Scientist: A phenylalanine on one of the target's strands lies amid the binding site, with other greasy side chains around it. The target is DNA topoisomerase IV from Myroides, possibly just one domain, and the binder is a 64-residue minibinder.

Target: MKTKLLYFLPFLFIFTSCYKQERNCANFRTGKFEFVAEINGEKKVSTFIRTDSLEIETFEGKTDTATIRWVNDCEFILQKINPKTMADKKAVSMKIVTTDGNTAVFEYGYTTDARRERGTIRKTADL

Starting binder: QSSKKAGSFTGAIYIIMLQSRYQRRIDAGDDDDDDEELRLMKKTIQAFLNGDFELFEAYLDELQ

Folding the sequences together gives this model.
């Protein structure tokens, strides 16, 4: 005499997971980059260079440089070296949010403001 | 091409933050043309789009 027990184990779904989106923030710590912004339907293309300690752009023959201070692997603070406007005197927080190959979504805003905007950069070359 | 023009990265960052602030006021129904700050924000965005970067920087300073 045998009892067959059809066993329905409720699977505790655990998961967690750790379902981590892999961020490769190291790929974006240095390099040459392109930023395309759309403002009122017009696209503006900006390029800049990031080194271990400086973010550098040249536009219309003028070079503009900010210091970089990394606060963790994926977040850093930009501060202009020679501010020309009052806006330049404000530090900007940058956070890499997601990465996909040579493309990253980043968040940015003034350090004194909680609001953040998102943009996308593309790494075009290593240094 | 006609829709892609060079711009400073810093300038673009500043104008996007400003445009977002402007749009939030418009979306909240606060679109009174008598408001000097809204008027100045609009002028600042337009100066940047026109490529008048000296004017853009001057207006941006007034907003600070």
């Amino acid at each position: 005499m045998k009892t067959k027990l059809l066993y329905f184990l409720p699977f505790l779904f655990i998961f967690t997971s750790c379902y981590k989106q892999e961020r490769n923030c190291a790929n974006f710590r240095t390099g040459k980059f392109e930023f395309v912004a759309e403002i009122n339907g017009e696209k503006k293309v900006s390029t800049f260079i990031r080194t271990d300690s400086l973010e550098i752009e040249t536009f219309e023959g003028k070079t503009d440089t900010a210091t970089i201070r990394w606060v963790n692997d994926c977040e850093f603070i930009l501060q202009k070296i020679n501010p020309k406007t009052m806006a330049d005197k404000k530090a900007v927080s940058m956070k890499i949010v997601t990465t996909d190959g040579n493309t990253a979504v980043f968040e940015y805003g003034y350090t004194t403001d909680a609001r953040r905007e998102r943009g996308t950069i593309r790494k075009t070359a290593d240094l | 091409q006609s829709s892609k023009k060079a711009g400073s990265f810093t300038g673009a960052i500043y104008i996007i933050m400003l445009q977002s602030r402007y749009q939030r006021r418009i979306d909240a129904g606060d679109d009174d043309d008598d408001d000097e700050e809204l008027r100045l924000m609009k002028k600042t965005i337009q100066a940047f789009l026109n490529g008048d970067f000296e004017l853009f920087e001057a207006y941006l300073d007034e907003l600070q």

Colleague: That is the target's Phe35, which faces the binder's first helix. All the structures and binding outcomes here are predicted, and none is measured.

Scientist: Each round mutates the template, the best binder so far. What about alanine 6 to proline, where the opening loop grazes target Lys44, Val45 and Phe59?

Colleague: It is predicted to stabilize the complex, and Pro6 enters the template. Proline grazes the same residues and some hydrogen bonds disappear, so contacts don't explain the gain. It may stiffen the loop.

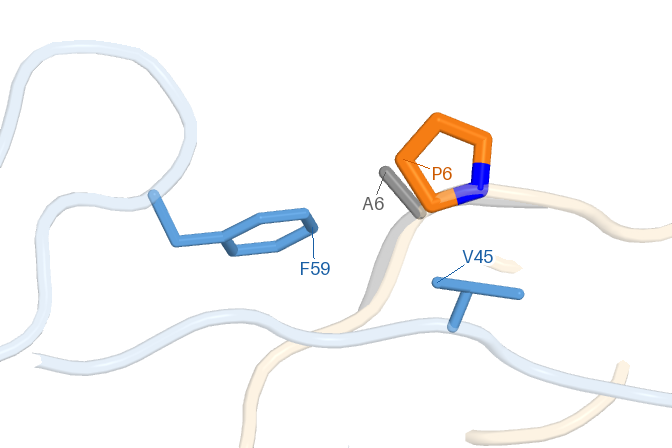
Alanine 6 to proline beside target Val45 and Phe59, with the old side chain gray, the new one orange and target residues blue. In every panel, a dashed line is a polar contact in that particular model; the text follows the consensus of the predictions, so the two can differ.

Scientist: Lysine 4 to leucine, glutamine 19 to tyrosine and phenylalanine 53 to serine? Lys4 rests on target Lys43 and Val45, Gln19 skims Ile39 and Asn40, and Phe53 meets Phe59.

Colleague: The modelled interaction gets weaker. Leu4 adds target Val36, Tyr19 lies against Asn40, and Ser53 hydrogen-bonds to Glu60. Losing the aromatic pairing with Phe59 may outweigh those gains.

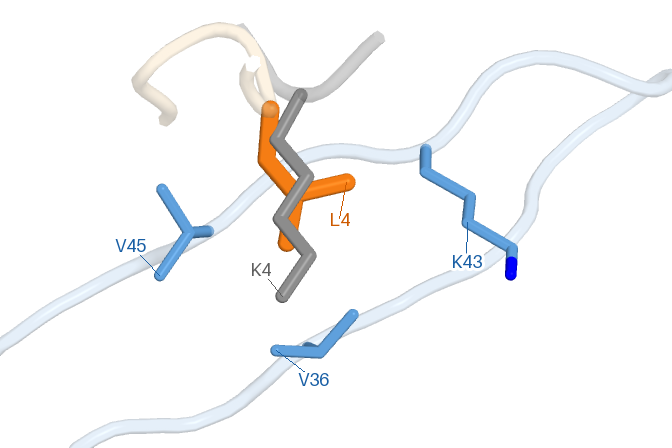
Lysine 4 to leucine, with target Val36, Lys43 and Val45.

Scientist: Alanine 12 to methionine with isoleucine 13 to phenylalanine? They touch target Phe35 and Tyr108, respectively.

Colleague: The pair is predicted to be harmful. Both reach further, Met12 to target Phe59 and Phe13 to Phe48 and Met94, but the binder shifts and its opening loop loses contacts. Together they may be too bulky.

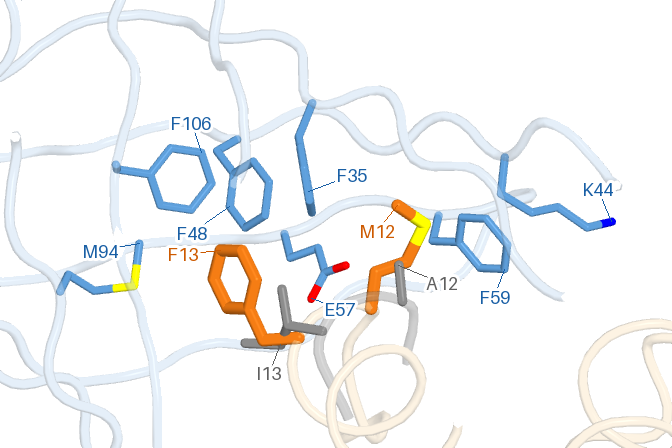
Alanine 12 to methionine and isoleucine 13 to phenylalanine, with target Phe35, Phe48, Phe59 and Met94.

Scientist: Methionine 17 to alanine and aspartate 61 to glutamate? Met17 covers target Tyr108, Gly109 and Tyr110, while Asp61 touches Thr85 and hydrogen-bonds to the Met86 backbone.

Colleague: They are predicted to destabilize the complex severely, leaving no reliable placement for the binder. Alanine may leave the tyrosines uncovered, or glutamate may overshoot the backbone bond.

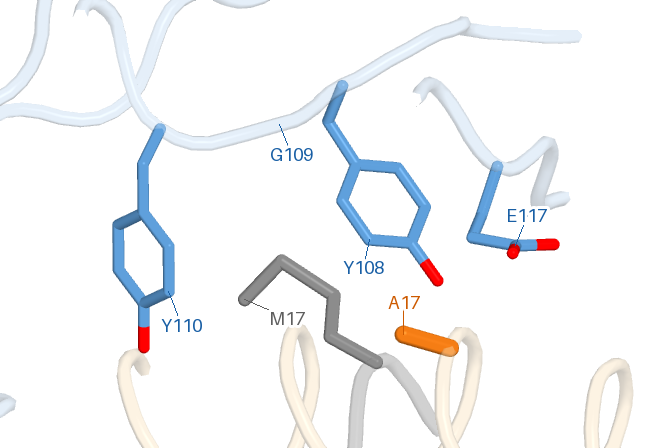
Methionine 17 to alanine, with target Tyr108, Gly109 and Tyr110.

Scientist: And lysine 4 to leucine alone, at target Lys43 and Val45?

Colleague: That weakens the modelled interaction. Leu4 finds no lasting contact, and binder residues 5 and 7 lose their backbone pairing with the target strand. Lysine seems to suit this loop better, though leucine kept its contacts in the earlier combination.

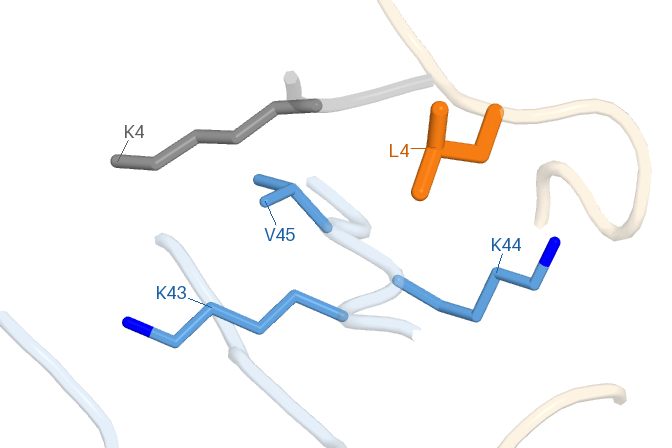
Lysine 4 to leucine near target Lys43, Lys44 and Val45, with the old binder laid onto the new pose.

Scientist: Leucine 60 to phenylalanine, where the third helix leans on target Ala87?

Colleague: It is predicted to be harmless, with no clear gain, so the template stands. The ring leans on the same alanine, suggesting there is room for either side chain.

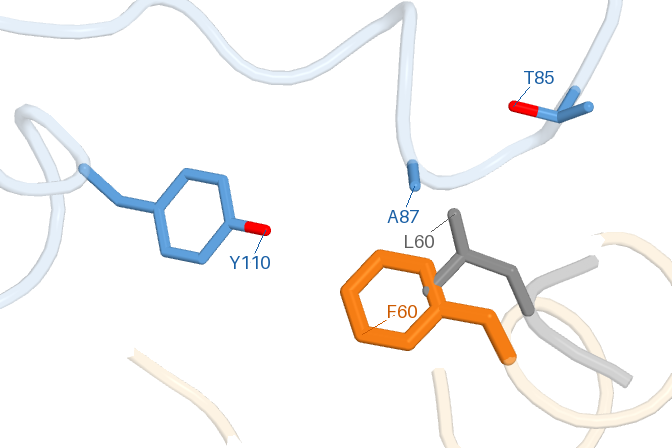
Leucine 60 to phenylalanine, with target Thr85, Ala87 and Tyr110.

Scientist: Phenylalanine 9 to tryptophan, isoleucine 15 to leucine and leucine 60 to serine? Phe9 nestles among target Phe35, Phe48, Met94 and Phe106. Ile15 touches Ile39, and Leu60 touches Ala87.

Colleague: The modelled interaction gets much weaker. Trp9 hydrogen-bonds to target Glu55 but leaves Phe106, Leu15 keeps Ile39, and Ser60 only brushes Thr85. The binder moves, perhaps because tryptophan fits the pocket poorly, though serine also gives up packing.

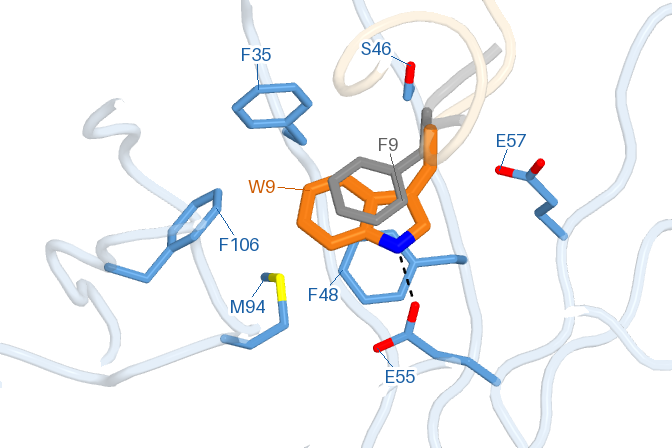
Phenylalanine 9 to tryptophan, with target Phe35, Phe48, Glu55, Met94 and Phe106.

Scientist: Serine 2 to tyrosine and isoleucine 16 to tyrosine? Ser2 is just within reach of target Lys43, and Ile16 sits against Phe35 and Glu117.

Colleague: Those are predicted to be very harmful. Tyr2 holds nothing steadily, while Tyr16 spreads across target Phe35, Ala37, Ile39 and Phe59 in a displaced pose. That ring may be too large for the spot.

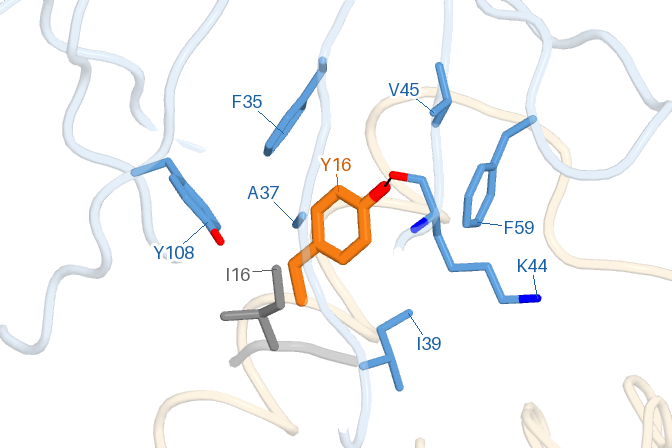
Isoleucine 16 to tyrosine, with target Phe35, Ala37, Ile39 and Phe59.

Scientist: Tyrosine 14 to valine with leucine 60 to alanine? Both touch target Ala87, and Tyr14 also meets Tyr110 and hydrogen-bonds to Asp88.

Colleague: The prediction is a strongly destabilized complex. Val14 hardly reaches target Tyr110, Ala60 loses contact, and the binder shifts. Shortening both probably removes support around Ala87, and valine has no hydroxyl for Asp88.

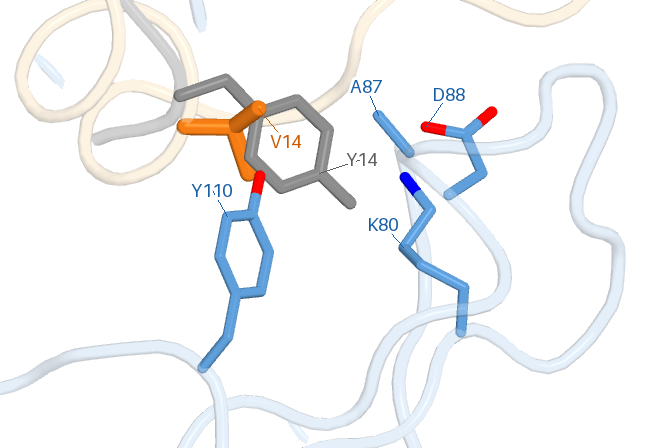
Tyrosine 14 to valine, with target Ala87, Asp88 and Tyr110.

Scientist: Isoleucine 13 to valine and aspartate 61 to methionine? Ile13 touches target Tyr108, and Asp61 has Thr85 and its bond to the Met86 backbone.

Colleague: Here the modelled interaction weakens. Target Tyr108 and Thr85 stay in contact, but methionine drops the hydrogen bond, a plausible cost. The opening loop also loses contacts, for no obvious reason.

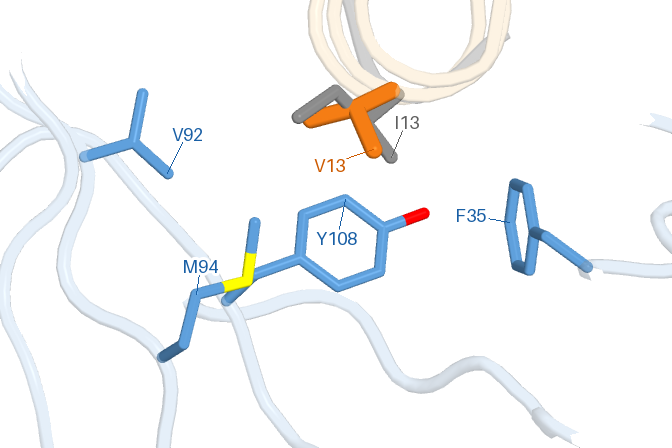
Isoleucine 13 to valine, with target Phe35, Met94 and Tyr108.

Scientist: Glycine 7 to alanine, threonine 10 to arginine and leucine 60 to phenylalanine? Gly7 pairs with the backbone of target Val45, Thr10 hydrogen-bonds to Glu57 and Lys80, and Leu60 touches Ala87.

Colleague: This set is predicted to be helpful, and all three join the template. Ala7 keeps the pairing, touches target Lys44 and bonds through its backbone to Ser46. Arg10 forms a salt bridge with target Asp64, despite the positive Lys80 nearby. Phe60 stays on Ala87 and made little difference alone, so the gain probably comes from position 7, position 10 or both.

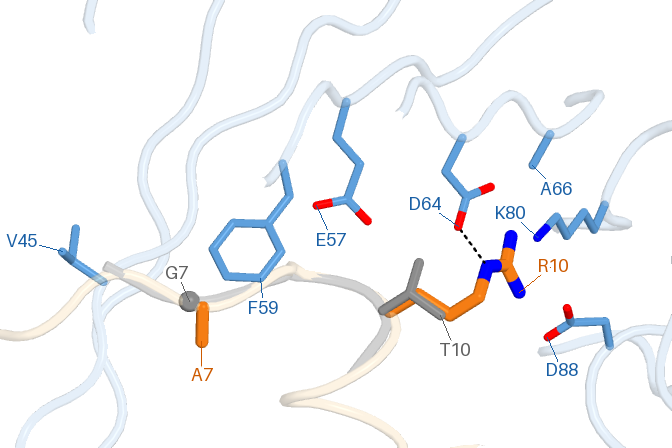
Threonine 10 to arginine and glycine 7 to alanine, with target Val45, Glu57, Asp64 and Lys80.

Scientist: Isoleucine 13 to leucine and isoleucine 15 to alanine? They lie against target Tyr108 and Ile39, respectively.

Colleague: The modelled interaction gets stronger, and both carry forward. Leu13 touches target Phe35, Phe106 and Tyr108, with a backbone hydrogen bond to the last. Ala15 largely withdraws from Ile39, which binder Gln19 now meets. Leucine branches further from the backbone and may fit the aromatics better, but the smaller alanine could help too.

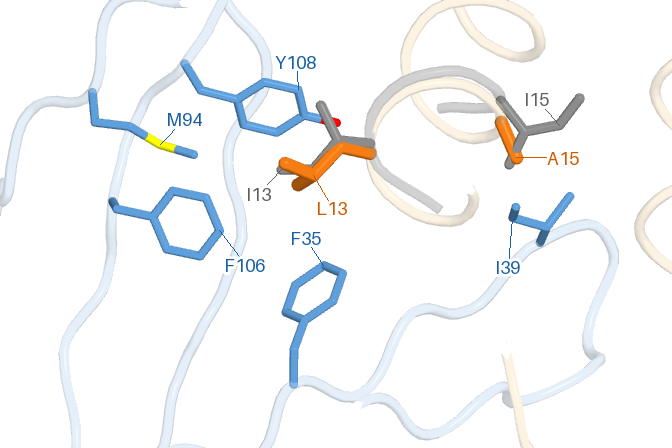
Isoleucine 13 to leucine and isoleucine 15 to alanine, with target Phe35, Ile39, Phe106 and Tyr108.

Scientist: Alanine 7 to serine, arginine 10 to threonine and isoleucine 16 to glutamine? Ala7 follows the target's Lys44 to Ser46 stretch, Arg10 bridges to Asp64, and Ile16 touches Phe35, Ala37, Ile39 and Glu117.

Colleague: They are predicted to destabilize the complex greatly. The pose changes, Ser7 disengages and Thr10 lacks the salt bridge. Gln16 hydrogen-bonds to target Tyr108 and the Arg118 backbone, which apparently cannot make up for those losses.

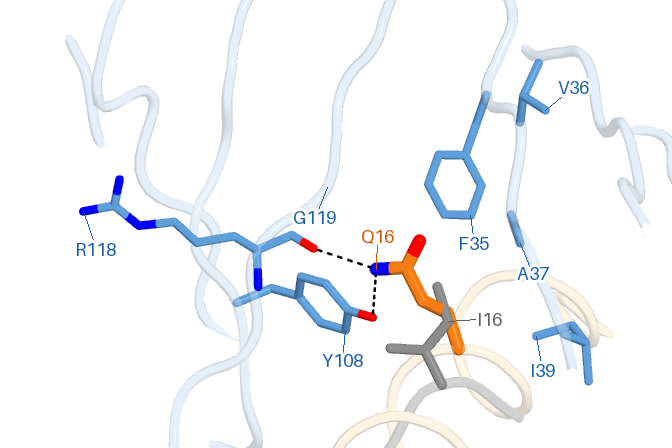
Isoleucine 16 to glutamine, with target Phe35, Tyr108 and Arg118.

Scientist: Lysine 5 to alanine, alanine 7 to asparagine and glutamate 57 to aspartate? Lys5 pairs with the backbone of target Lys43 and Val45, and Ala7 with Val45. Binder Glu57 touches target Thr85, near Asp88.

Colleague: A far weaker interaction is modelled. Ala5 moves to target Glu60, Asn7 keeps Lys44 and Ser46 but loses Val45, and Asp57 stays on Thr85. The lost backbone pairing is the likeliest cause.

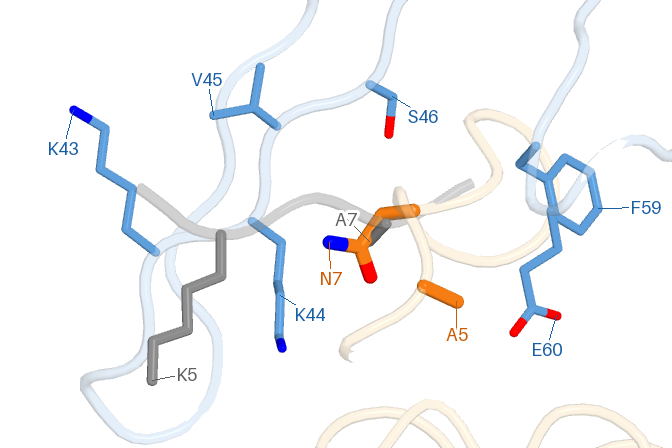
Alanine 7 to asparagine and lysine 5 to alanine, with target Lys43, Val45, Ser46 and Glu60.

Scientist: Isoleucine 16 to valine by itself, against target Phe35, Ala37, Ile39 and Glu117?

Colleague: The modelled interaction is about unchanged, and the template keeps isoleucine. Val16 retains only target Glu117, but binder Ala15 settles against Ile39, which may compensate.

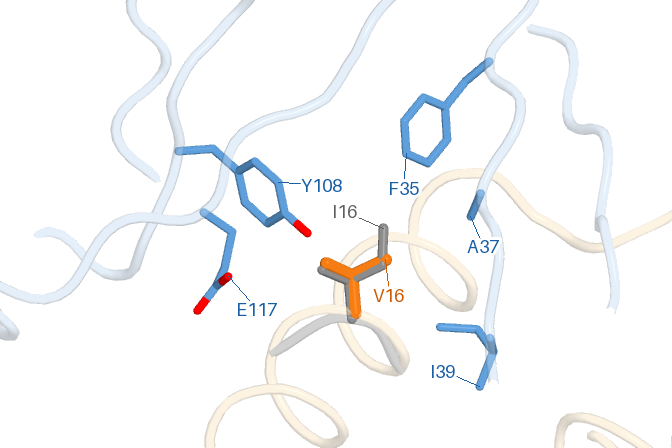
Isoleucine 16 to valine, with target Phe35, Ala37, Ile39 and Glu117.

Scientist: Alanine 12 to serine and glutamate 57 to valine? Ala12 faces target Phe35, and binder Glu57 rests on target Thr85.

Colleague: That pair is predicted to be highly harmful, and no dependable pose emerges. A hydroxyl may be unwelcome against the ring, or valine may unsettle the third helix, but no contacts are available to decide.

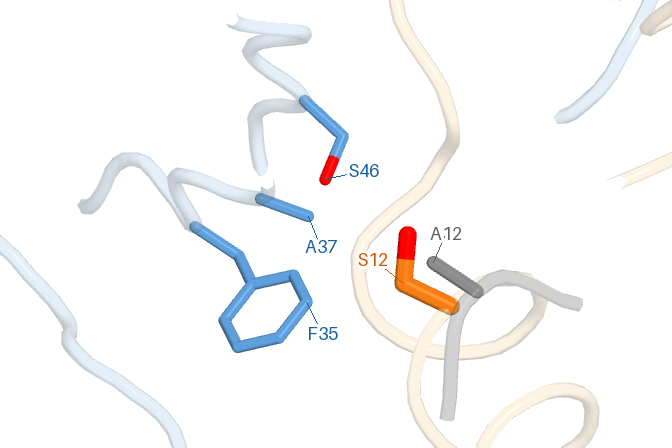
Alanine 12 to serine, with target Phe35, Ala37 and Ser46.

Scientist: Lysine 4 to glutamate, methionine 17 to tyrosine and glutamine 64 to proline? Lys4 touches target Val36, Lys43 and Val45, and Met17 covers Tyr108 and Tyr110. Gln64 touches Ala87 and hydrogen-bonds to Lys90 and Tyr110.

Colleague: The combination is predicted to destabilize the complex. Glu4 keeps only target Val45, Tyr17 leaves Tyr108 while gaining Glu117 and a bond to Asp113, and Pro64 lets go. Losses at both ends of the binder may add up.

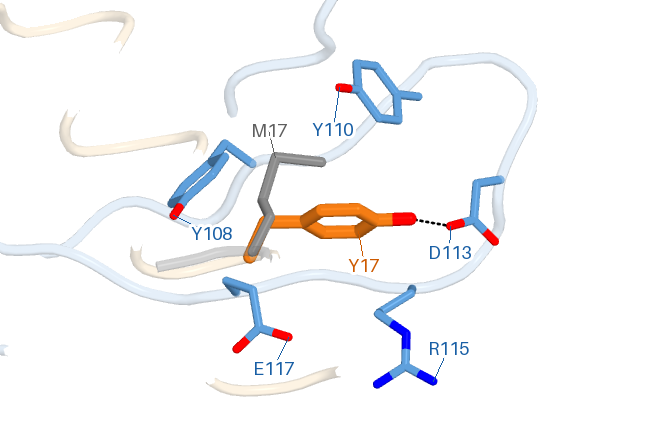
Methionine 17 to tyrosine, with target Tyr108, Tyr110, Asp113 and Glu117.

Scientist: Phenylalanine 48 to valine, in the binder's second helix? The ring lies on target Ile39 and Lys44.

Colleague: This single mutation makes the modelled interaction much weaker. Val48 has only a backbone hydrogen bond to target Lys44. It is probably too short to cover Ile39 and the lysine's carbon chain.

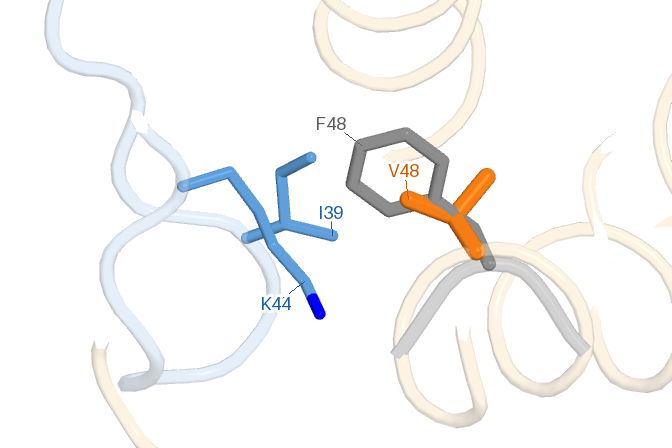
Binder phenylalanine 48 to valine, with target Ile39 and Lys44.

Scientist: Leucine 13 to tryptophan, among target Phe35, Phe106 and Tyr108?

Colleague: It is predicted to be very harmful. Trp13 keeps target Tyr108 but trades both phenylalanines for Val92 and Met94. The double ring seems too big to sit where leucine does.

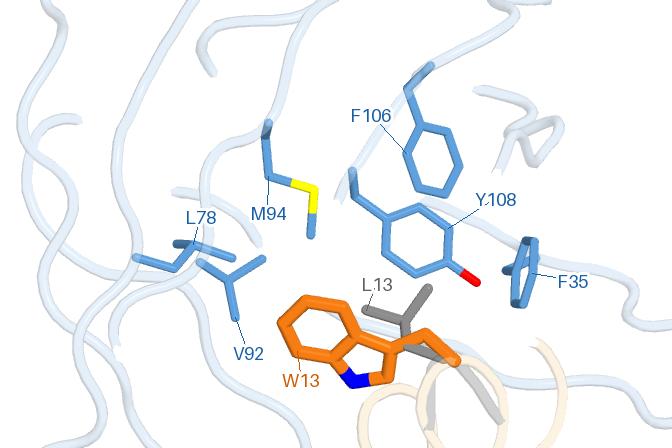
Leucine 13 to tryptophan, with target Phe35, Val92, Met94, Phe106 and Tyr108.

Scientist: Which design comes out best?

Colleague: The template carrying Pro6, Ala7, Arg10, Leu13, Ala15 and Phe60. Its interface is confidently modelled, and it is predicted to bind far better than the starting binder.

Best binder: QSSKKPASFRGALYAIMLQSRYQRRIDAGDDDDDDEELRLMKKTIQAFLNGDFELFEAYFDELQ

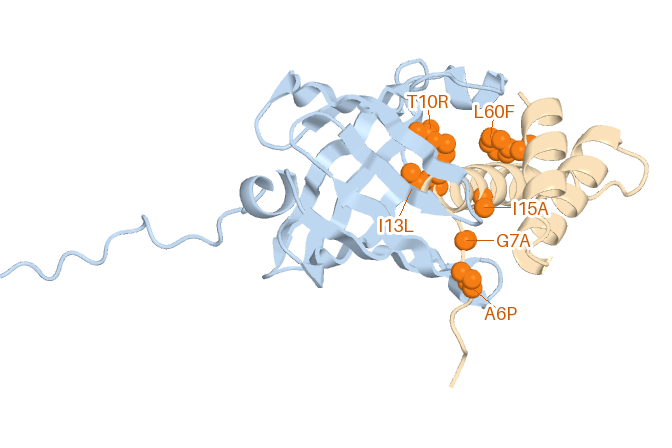
The whole final complex, with the target pale blue, the binder pale orange and side chains that differ from the start as orange spheres.

Scientist: So what does this target want from a binder?

Colleague: The predictions favor well-fitted hydrophobic side chains around target Phe35: binder Phe9 in the pocket, a small Ala12, Leu13, and isoleucine or valine at 16. Binder Phe48 should cover target Ile39 and Lys44, and Met17 should lie over Tyr108 and Tyr110. They also favor an opening loop with Lys4, Pro6 and Ala7 whose backbone pairs with the target strand around Val45.

At the edges, the favored design has Arg10 reaching target Asp64, Tyr14 bonding to Asp88 and Asp61 bonding to the Met86 backbone, with leucine or phenylalanine serving at binder position 60. Many of these preferences rest on combined mutations and remain tentative. The clearest predicted penalties come from tryptophan at 13, valine at 48 and leucine at 4. More broadly, the predictions favor avoiding bulk that displaces the first helix, even when it brings new contacts.